Nanobody design against a Microbacterium stress-response A/B barrel domain-containing protein

Target sequence: MAIRHIVLFQLAASDPETRAAHAAEAKERLEALVGVVPGLLELTVSRNAAYEGENHDIVLDALFPDLAALEAYQVHPAHVEAARFVGSVRSGRAAIDLEV

Starting nanobody, numbered sequentially along the chain: QVQLVESGGGLVQAGGSLRLSCVVSGSTSRYTLYGWYRQAPGKQRELVAAISPGGFIGYVDSVKGRFTISKDNAKKTVYLQMNSLKPEDTADYFCNLFNPFGTGGDVWGQGTQVTVSS

The predicted pose of the binder on its target:
């Protein structure tokens, strides 16, 4: 059963230009994982368009062929490096994993 | 307060083996990723191996087949078995904890030196 992995992040920077730069770098690092991490079928990072301060700042939307692929992704060296960057700039995280 | 203590480094000839240990004290999340990093002189610190709570393991290509990461949950210890060592494996080796679901930063040990002589 395929898994759609959706993660919302709040970014920690209070300065809007810094927050935008961090969002852009998160997008670049995370989207570069497609073609690098086996089993990662799709991954997009998108910026929140409305209600800044109320909504989360970015969303990661990824597709995996099964739960095992999602779990392998979590420990893949390329993902760990991207996750470390995101962890250094985020202040909040919410996630859901859906069977699709 | 989580603390990490590495041990097991030393001087070894090329082709030899070492086993690094990282003892974790304090409370960790059940979601914590354990990792070994290394930093050679003049180089950036790089991930070598990581192990997830569910036992999934990742290695960088340069160590696949030679290094093995494992953990002993009862002892709160993470190991890196390093076989067939090469001079290019010479570096400071660091244990790292990363909780992808937490808001805190990484936890790092102080490192243990590995020197591989030709």
């Amino acid at each position: 059963m395929a898994i759609r992995h959706i993660v919302l992040f709040q970014l920690a920077a209070s300065d809007p230009e810094t927050r935008a730069a961090h969002a852009a770098e998160a997008k670049e690092r995370l989207e570069a994982l497609v073609g690098v991490v086996p089993g990662l079928l799709e991954l997009t990072v998108s910026r929140n368009a409305a209600y800044e301060g109320e909504n989360h700042d970015i969303v990661l939307d990824a597709l995996f062929p099964d739960l095992a692929a999602l779990e392998a992704y979590q420990v893949h060296p390329a993902h760990v490096e991207a996750a470390r960057f995101v962890g250094s700039v985020r202040s909040g995280r919410a996630a859901i994993d859906l069977e699709v | 307060q989580v603390q990490l203590v590495e041990s097991g480094g030393g001087l070894v000839q090329a082709g030899g083996s070492l086993r690094l240990s990282c003892v974790v004290s304090g409370s960790t999340s059940r979601y914590t990723l354990y990792g070994w990093y290394r930093q050679a002189p003049g180089k950036q610190r790089e991930l070598v191996a990581a192990i997830s709570p569910g036992g999934f393991i990742g290695y960088v290509d340069s160590v696949k087949g030679r290094f093995t990461i494992s953990k002993d949950n009862a002892k709160k210890t993470v190991y890196l078995q390093m076989n067939s060592l090469k001079p290019e494996d010479t570096a400071d080796y660091f244990c790292n904890l990363f909780n992808p679901f937490g808001t805190g930063g990484d936890v790092w040990g102080q490192g243990t030196q590995v020197t591989v002589s030709s």

All structures and binding outcomes below were computed rather than measured.

Round 1. Arginine in place of the binder's Asn96 was predicted to weaken binding, so the starting design remained the current lead. This CDR3 asparagine had only grazed the target's Arg84, and the variant had no reliable docked position. Putting one positive charge beside another probably caused repulsion.

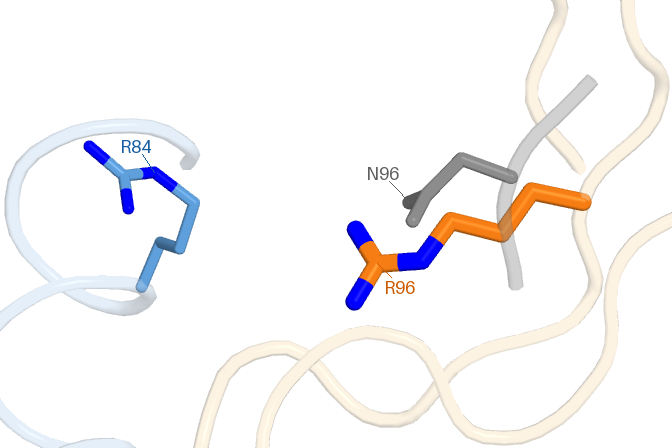
Arginine in place of Asn96 near Arg84, with the old side chain gray, the new one orange and target residues blue. Throughout, dashed lines are the polar contacts of just the one model drawn; only those that persist from model to model count as bonds in the text.

Round 2. With tyrosine in place of Leu33 in CDR1, predicted affinity rose, and the change was kept. Leucine had brushed the target's Gln74 and Val80, whereas the longer, flat tyrosine lay against Gln74 and Val75. The binder's Ala50 also met Val75, while its Phe56 left Val75 and its Phe98 left Ala83 and Arg84. Better coverage of this helical surface apparently outweighed those losses.

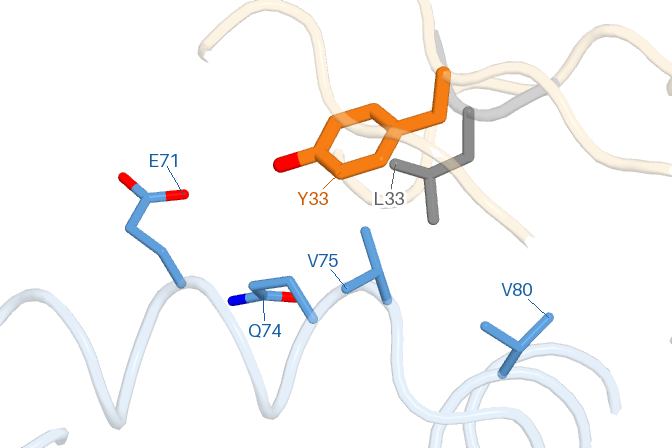
Tyrosine in place of Leu33, with the target's Glu71, Gln74, Val75 and Val80.

Round 3. Isoleucine in place of Thr103 in CDR3 left computed binding about level and was not kept. Threonine had skimmed the target's Arg90, and isoleucine rested on Ser91 instead. A small polar residue probably offered the greasy side chain little to bury.

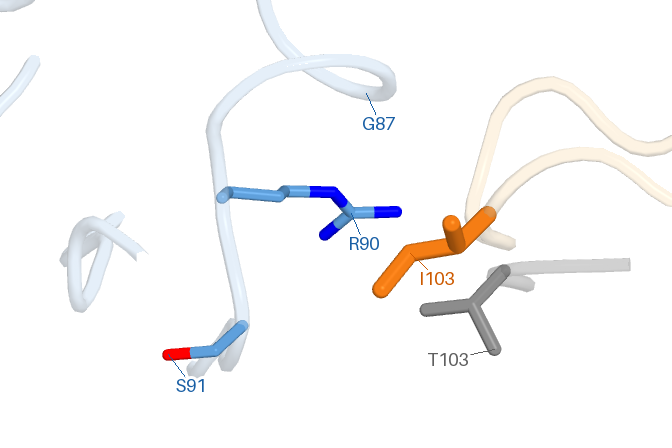
Isoleucine in place of Thr103, with the target's Gly87, Arg90 and Ser91.

Round 4. Asparagine in place of Asp106 in CDR3 made little difference to predicted affinity, and the current lead stood. The salt bridge to the target's Arg84 became a hydrogen bond. The binder's Asn96 also hydrogen-bonded to Arg84, while its Gly102 lost a backbone hydrogen bond to the target's Arg90. Neutral polar partners seemed able to satisfy Arg84.

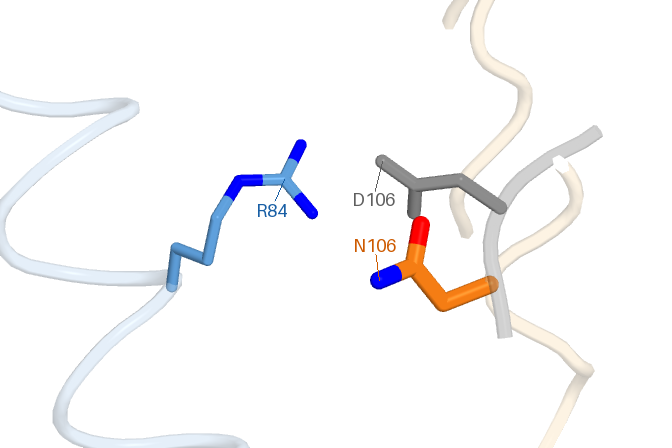
Asparagine in place of Asp106, with the target's Arg84.

Round 5. Methionine in place of Gly58, together with aspartate in place of Pro100, sent computed binding sharply down, and both were dropped. Gly58 in CDR2 had lightly touched the target's Val75 and Pro77, and Pro100 in CDR3 had done the same with Gln74 and Arg90. The variant could not be placed with confidence. Crowding at 58 or a loop loosened by losing proline could each be responsible.

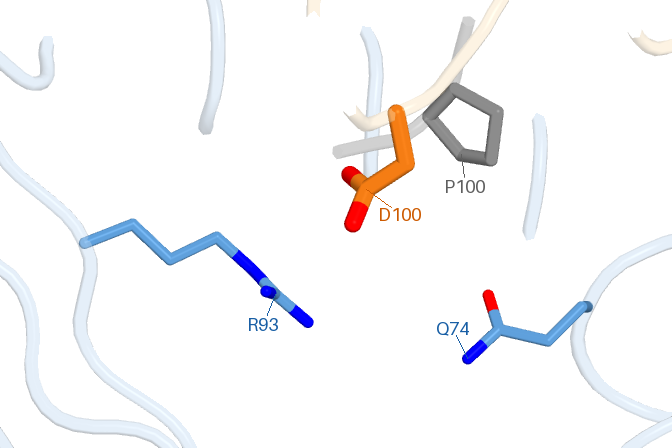
Aspartate in place of Pro100, laid onto the earlier design's pose, with the target's Gln74 and Arg93.

Round 6. Phenylalanine in place of Ile57 and isoleucine in place of Asp106 made the modelled interaction much weaker, so neither was kept. Ile57 in CDR2 had made only glancing contact with the target's Val75, while Asp106 had paired with Arg84. No dependable pose emerged. Isoleucine can neither salt-bridge nor hydrogen-bond through its side chain, but the phenylalanine may also have contributed.

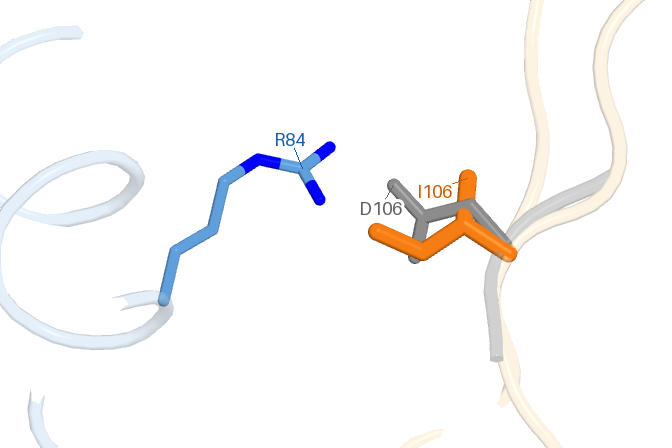
Isoleucine in place of Asp106, laid onto the earlier design's pose, with the target's Arg84.

Round 7. Tryptophan in place of Phe98 in CDR3 was predicted to strengthen binding and joined the current lead. Both rings sat against the target's Val80, but with tryptophan the binder's Pro100 regained a backbone hydrogen bond to Arg90 that the starting design had made. The larger ring may have covered the valine better and steadied the loop.

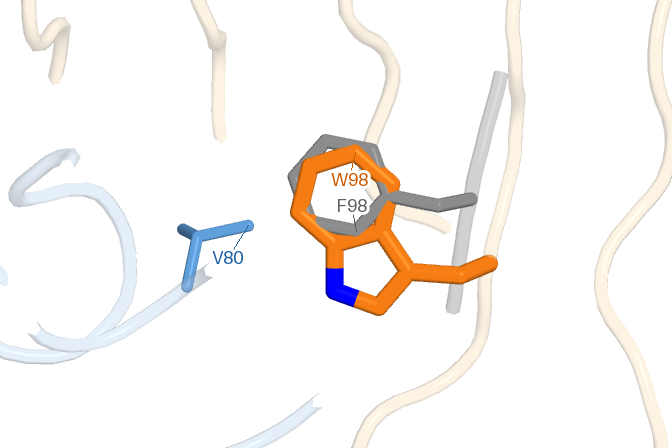
Tryptophan in place of Phe98, with the target's Val80.

Round 8. Computed binding went up with glutamate in place of Gly102 in CDR3, and this change was carried forward. Both residues made a backbone hydrogen bond to the target's Arg90 and no salt bridge appeared, so the contacts did not explain the gain. A negative charge near the target's arginines, or a less flexible backbone, might have helped.

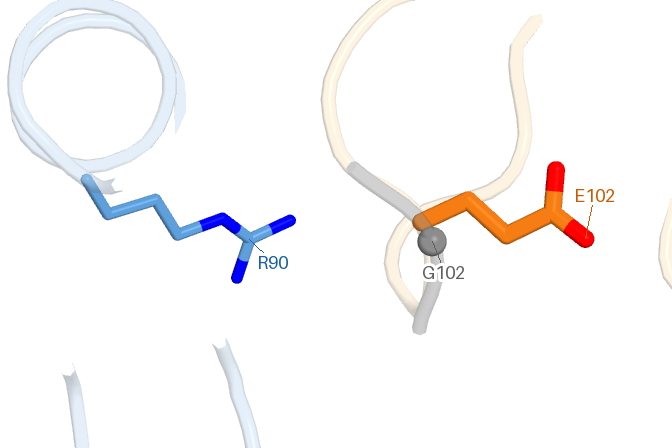
Glutamate in place of Gly102, with the target's Arg90.

Round 9. Tryptophan in place of Gly58 made predicted affinity fall steeply and was discarded. The ring pressed against the target's Val75 and Pro77, which glycine had hardly reached. The binder's Phe56 gained contact with Val75 and its Pro100 a backbone hydrogen bond to Arg93, but its Leu47 came off Val80 and Phe56 came off Ala68. The bulk probably forced a poorer overall fit despite the new contacts.

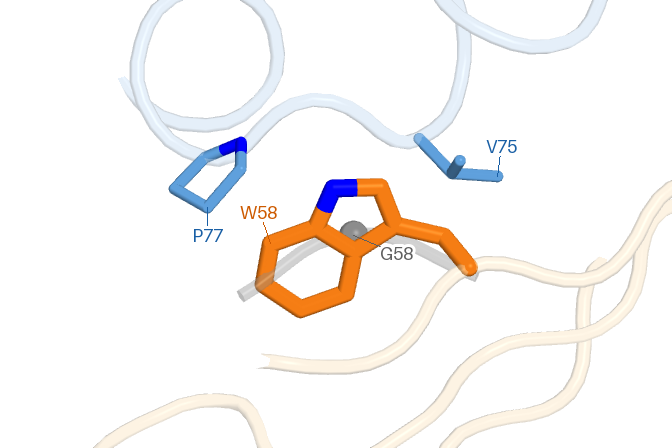
Tryptophan in place of Gly58, with the target's Val75 and Pro77.

Round 10. With tyrosine in place of Phe56 and threonine in place of Gly58, the modelled interaction got far weaker, and the pair was set aside. Phe56 in CDR2 had lain across the target's Ala68, Glu71 and Ala72, and the variant had no trustworthy binding position. Given rounds 5 and 9, a side chain at 58 was the likelier cause, though this round did not isolate it.

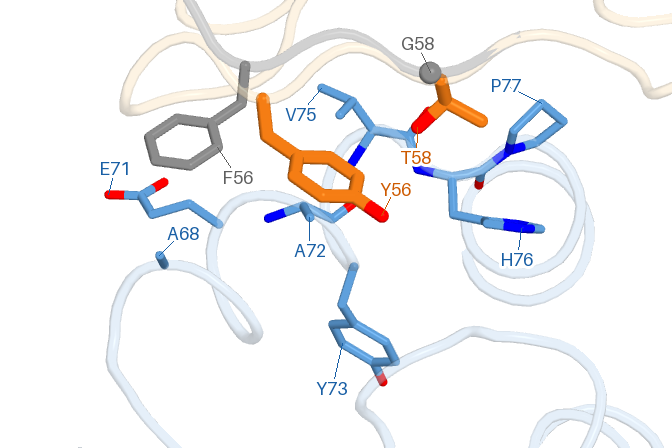
Tyrosine in place of Phe56 and threonine in place of Gly58, laid onto the earlier design's pose, with target residues including Ala68, Glu71, Ala72, Val75 and Pro77.

Round 11. Isoleucine in place of Ser52 in CDR2 was predicted to weaken binding greatly, leaving the current lead unchanged. Serine had just reached the target's Val75, and the variant did not dock convincingly. The branched side chain may have been too large, or the loop may have needed serine's hydroxyl.

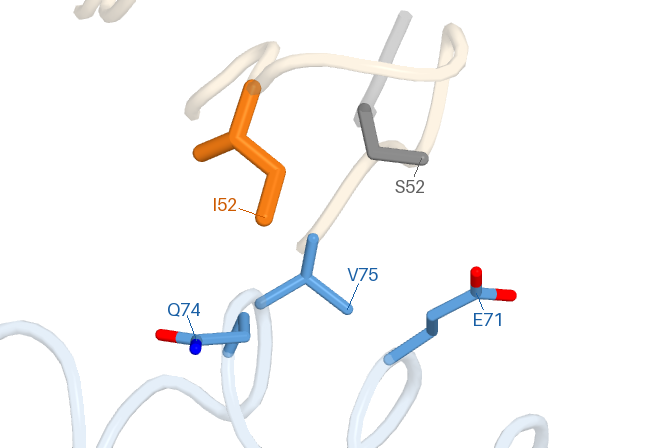
Isoleucine in place of Ser52, with the target's Glu71, Gln74 and Val75.

Round 12. Predicted affinity fell with valine in place of Asp106, so aspartate stayed. The salt bridge to the target's Arg84 vanished and valine found no lasting partner, although the binder's framework Val60 picked up contact with Pro77. Since asparagine had been tolerated, losing a polar partner for Arg84 seemed to matter more than losing the charge, which also fitted round 6.

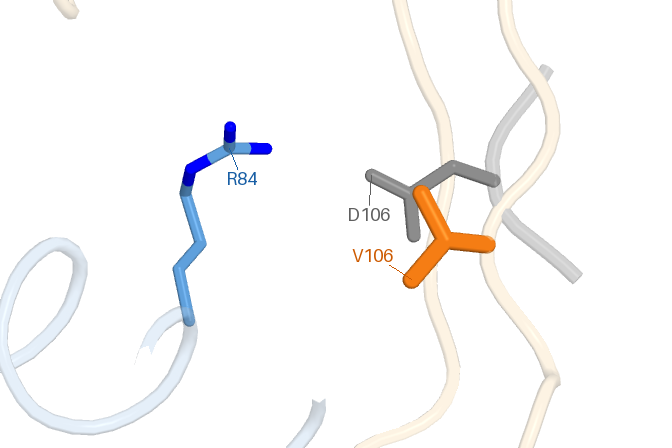
Valine in place of Asp106, with the target's Arg84.

Round 13. Lysine in place of Gly54 and tyrosine in place of Phe56, both in CDR2, made the modelled interaction stronger, and the variant became the current lead. Glycine had made no consistent contact, whereas lysine formed a salt bridge with the target's Glu71. Tyrosine covered Ala68, Glu71 and Ala72, as phenylalanine had. The charge pair was a plausible contributor, but neither change was tested alone. Tyrosine's acceptance here added to the suspicion on threonine in round 10.

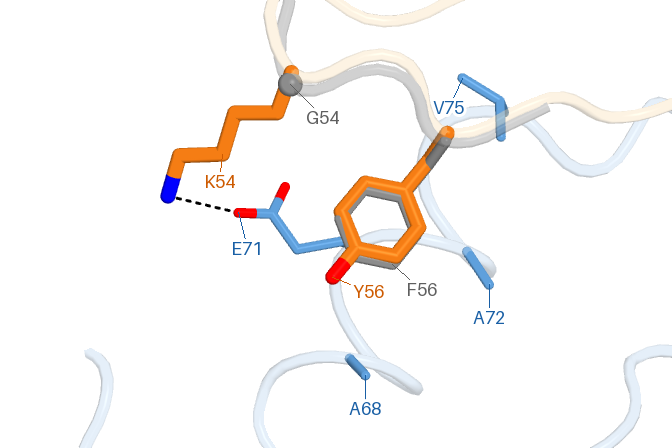
Lysine in place of Gly54 and tyrosine in place of Phe56, with the target's Ala68, Glu71, Ala72 and Val75.

Round 14. Aspartate in place of Tyr56 brought computed binding down and was not adopted. The ring's contacts with the target's Ala68, Glu71 and Ala72 gave way to a negative charge close to Glu71. Lost packing and repulsion probably both counted against it.

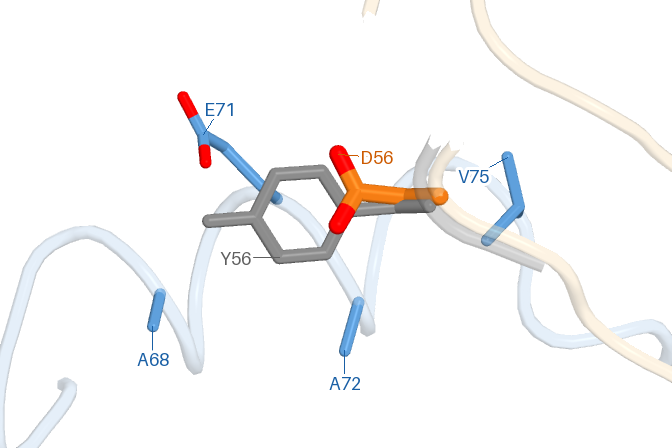
Aspartate in place of Tyr56, with the target's Ala68, Glu71, Ala72 and Val75.

Round 15. With threonine in place of Ile57, the modelled interaction was essentially unchanged, and isoleucine was retained. Both only brushed the target's Val75, suggesting that this side chain contributed little to the interface.

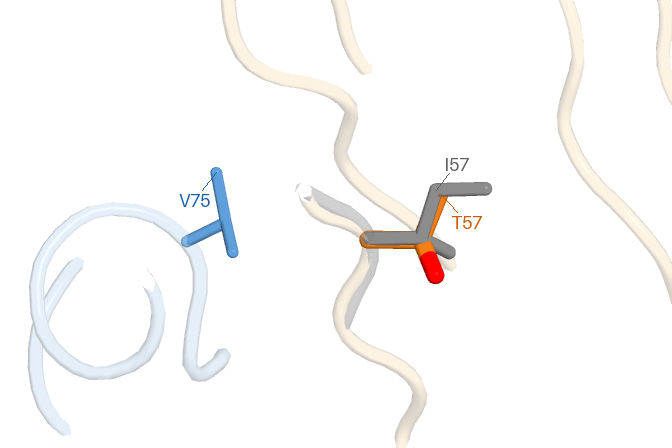
Threonine in place of Ile57, with the target's Val75.

Round 16. Tryptophan in place of Ala50 in CDR2 cut predicted affinity severely and was dropped. Alanine's methyl group had nestled against the target's Val75, and the variant's position became uncertain. A gap already filled by a methyl probably had no room for a double ring.

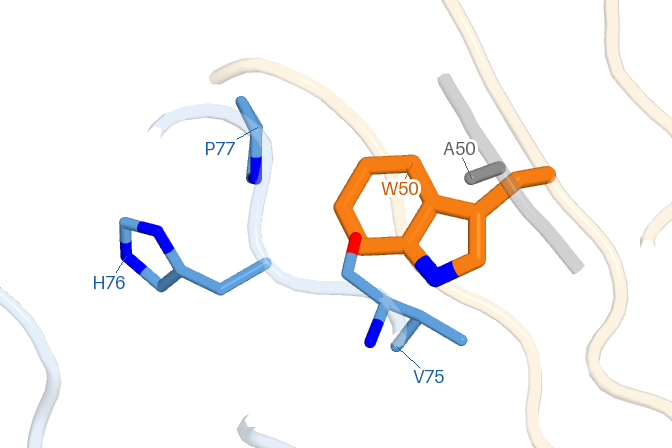
Tryptophan in place of Ala50, with the target's Val75, His76 and Pro77.

Round 17. Phenylalanine in place of Tyr59 in CDR2 left predicted affinity much the same, so the current lead held. Either residue only grazed the target's Pro77, and the hydroxyl appeared dispensable.

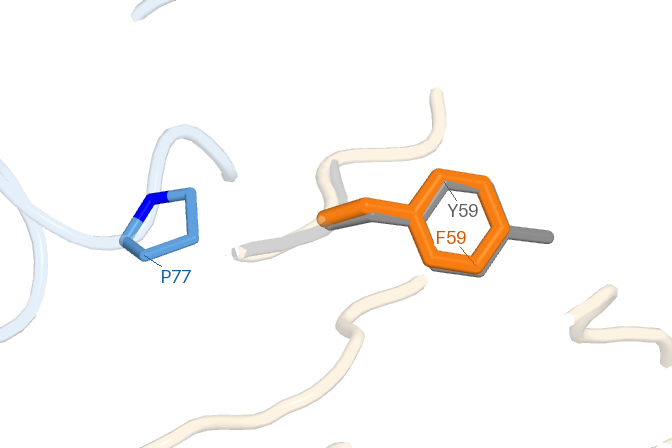
Phenylalanine in place of Tyr59, with the target's Pro77.

The best design overall came from round 13 and carried Tyr33, Lys54, Tyr56, Trp98 and Glu102. Its computed binding was far stronger than the starting design's, and its interface was modelled with confidence.

Final sequence: QVQLVESGGGLVQAGGSLRLSCVVSGSTSRYTYYGWYRQAPGKQRELVAAISPKGYIGYVDSVKGRFTISKDNAKKTVYLQMNSLKPEDTADYFCNLWNPFETGGDVWGQGTQVTVSS

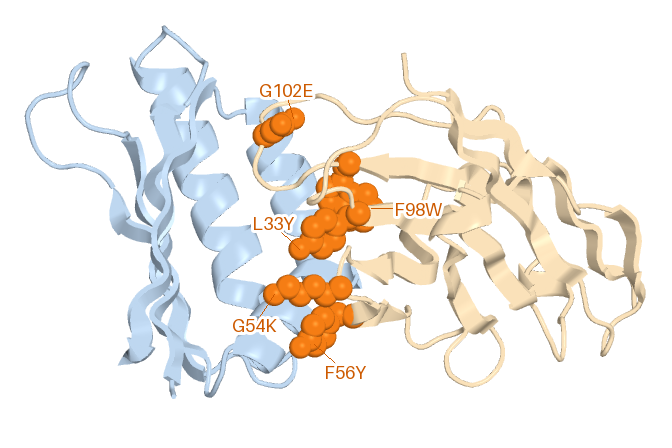
The final complex, with the target pale blue, the binder pale orange and side chains that differ from the start as orange spheres.

On the target's helical surface, the predictions favored aromatic binder residues: tyrosine at 33 against Gln74 and Val75, a ring at 56 over Ala68, Glu71 and Ala72, and tryptophan at 98 on Val80, alongside framework Leu47 on Pro77 and Val80. Close to Val75, they favored leaving the binder's Ala50, Ser52 and Gly58 small, since every variant enlarging one of them did far worse.

Around the target's charges, the predictions favored complementary partners. Glu71 paired with the binder's Lys54, while Arg84 was held by the binder's Tyr37, Asn96 and Asp106, with asparagine about as good at 106. The binder's Pro100 and Glu102 hydrogen-bonded to Arg90 through the backbone, and its Phe101 rested on Arg93. Beyond bulk in the tight spots, the modelled results argued against like charges beside Glu71 or Arg84 and a hydrophobic side chain at binder position 106.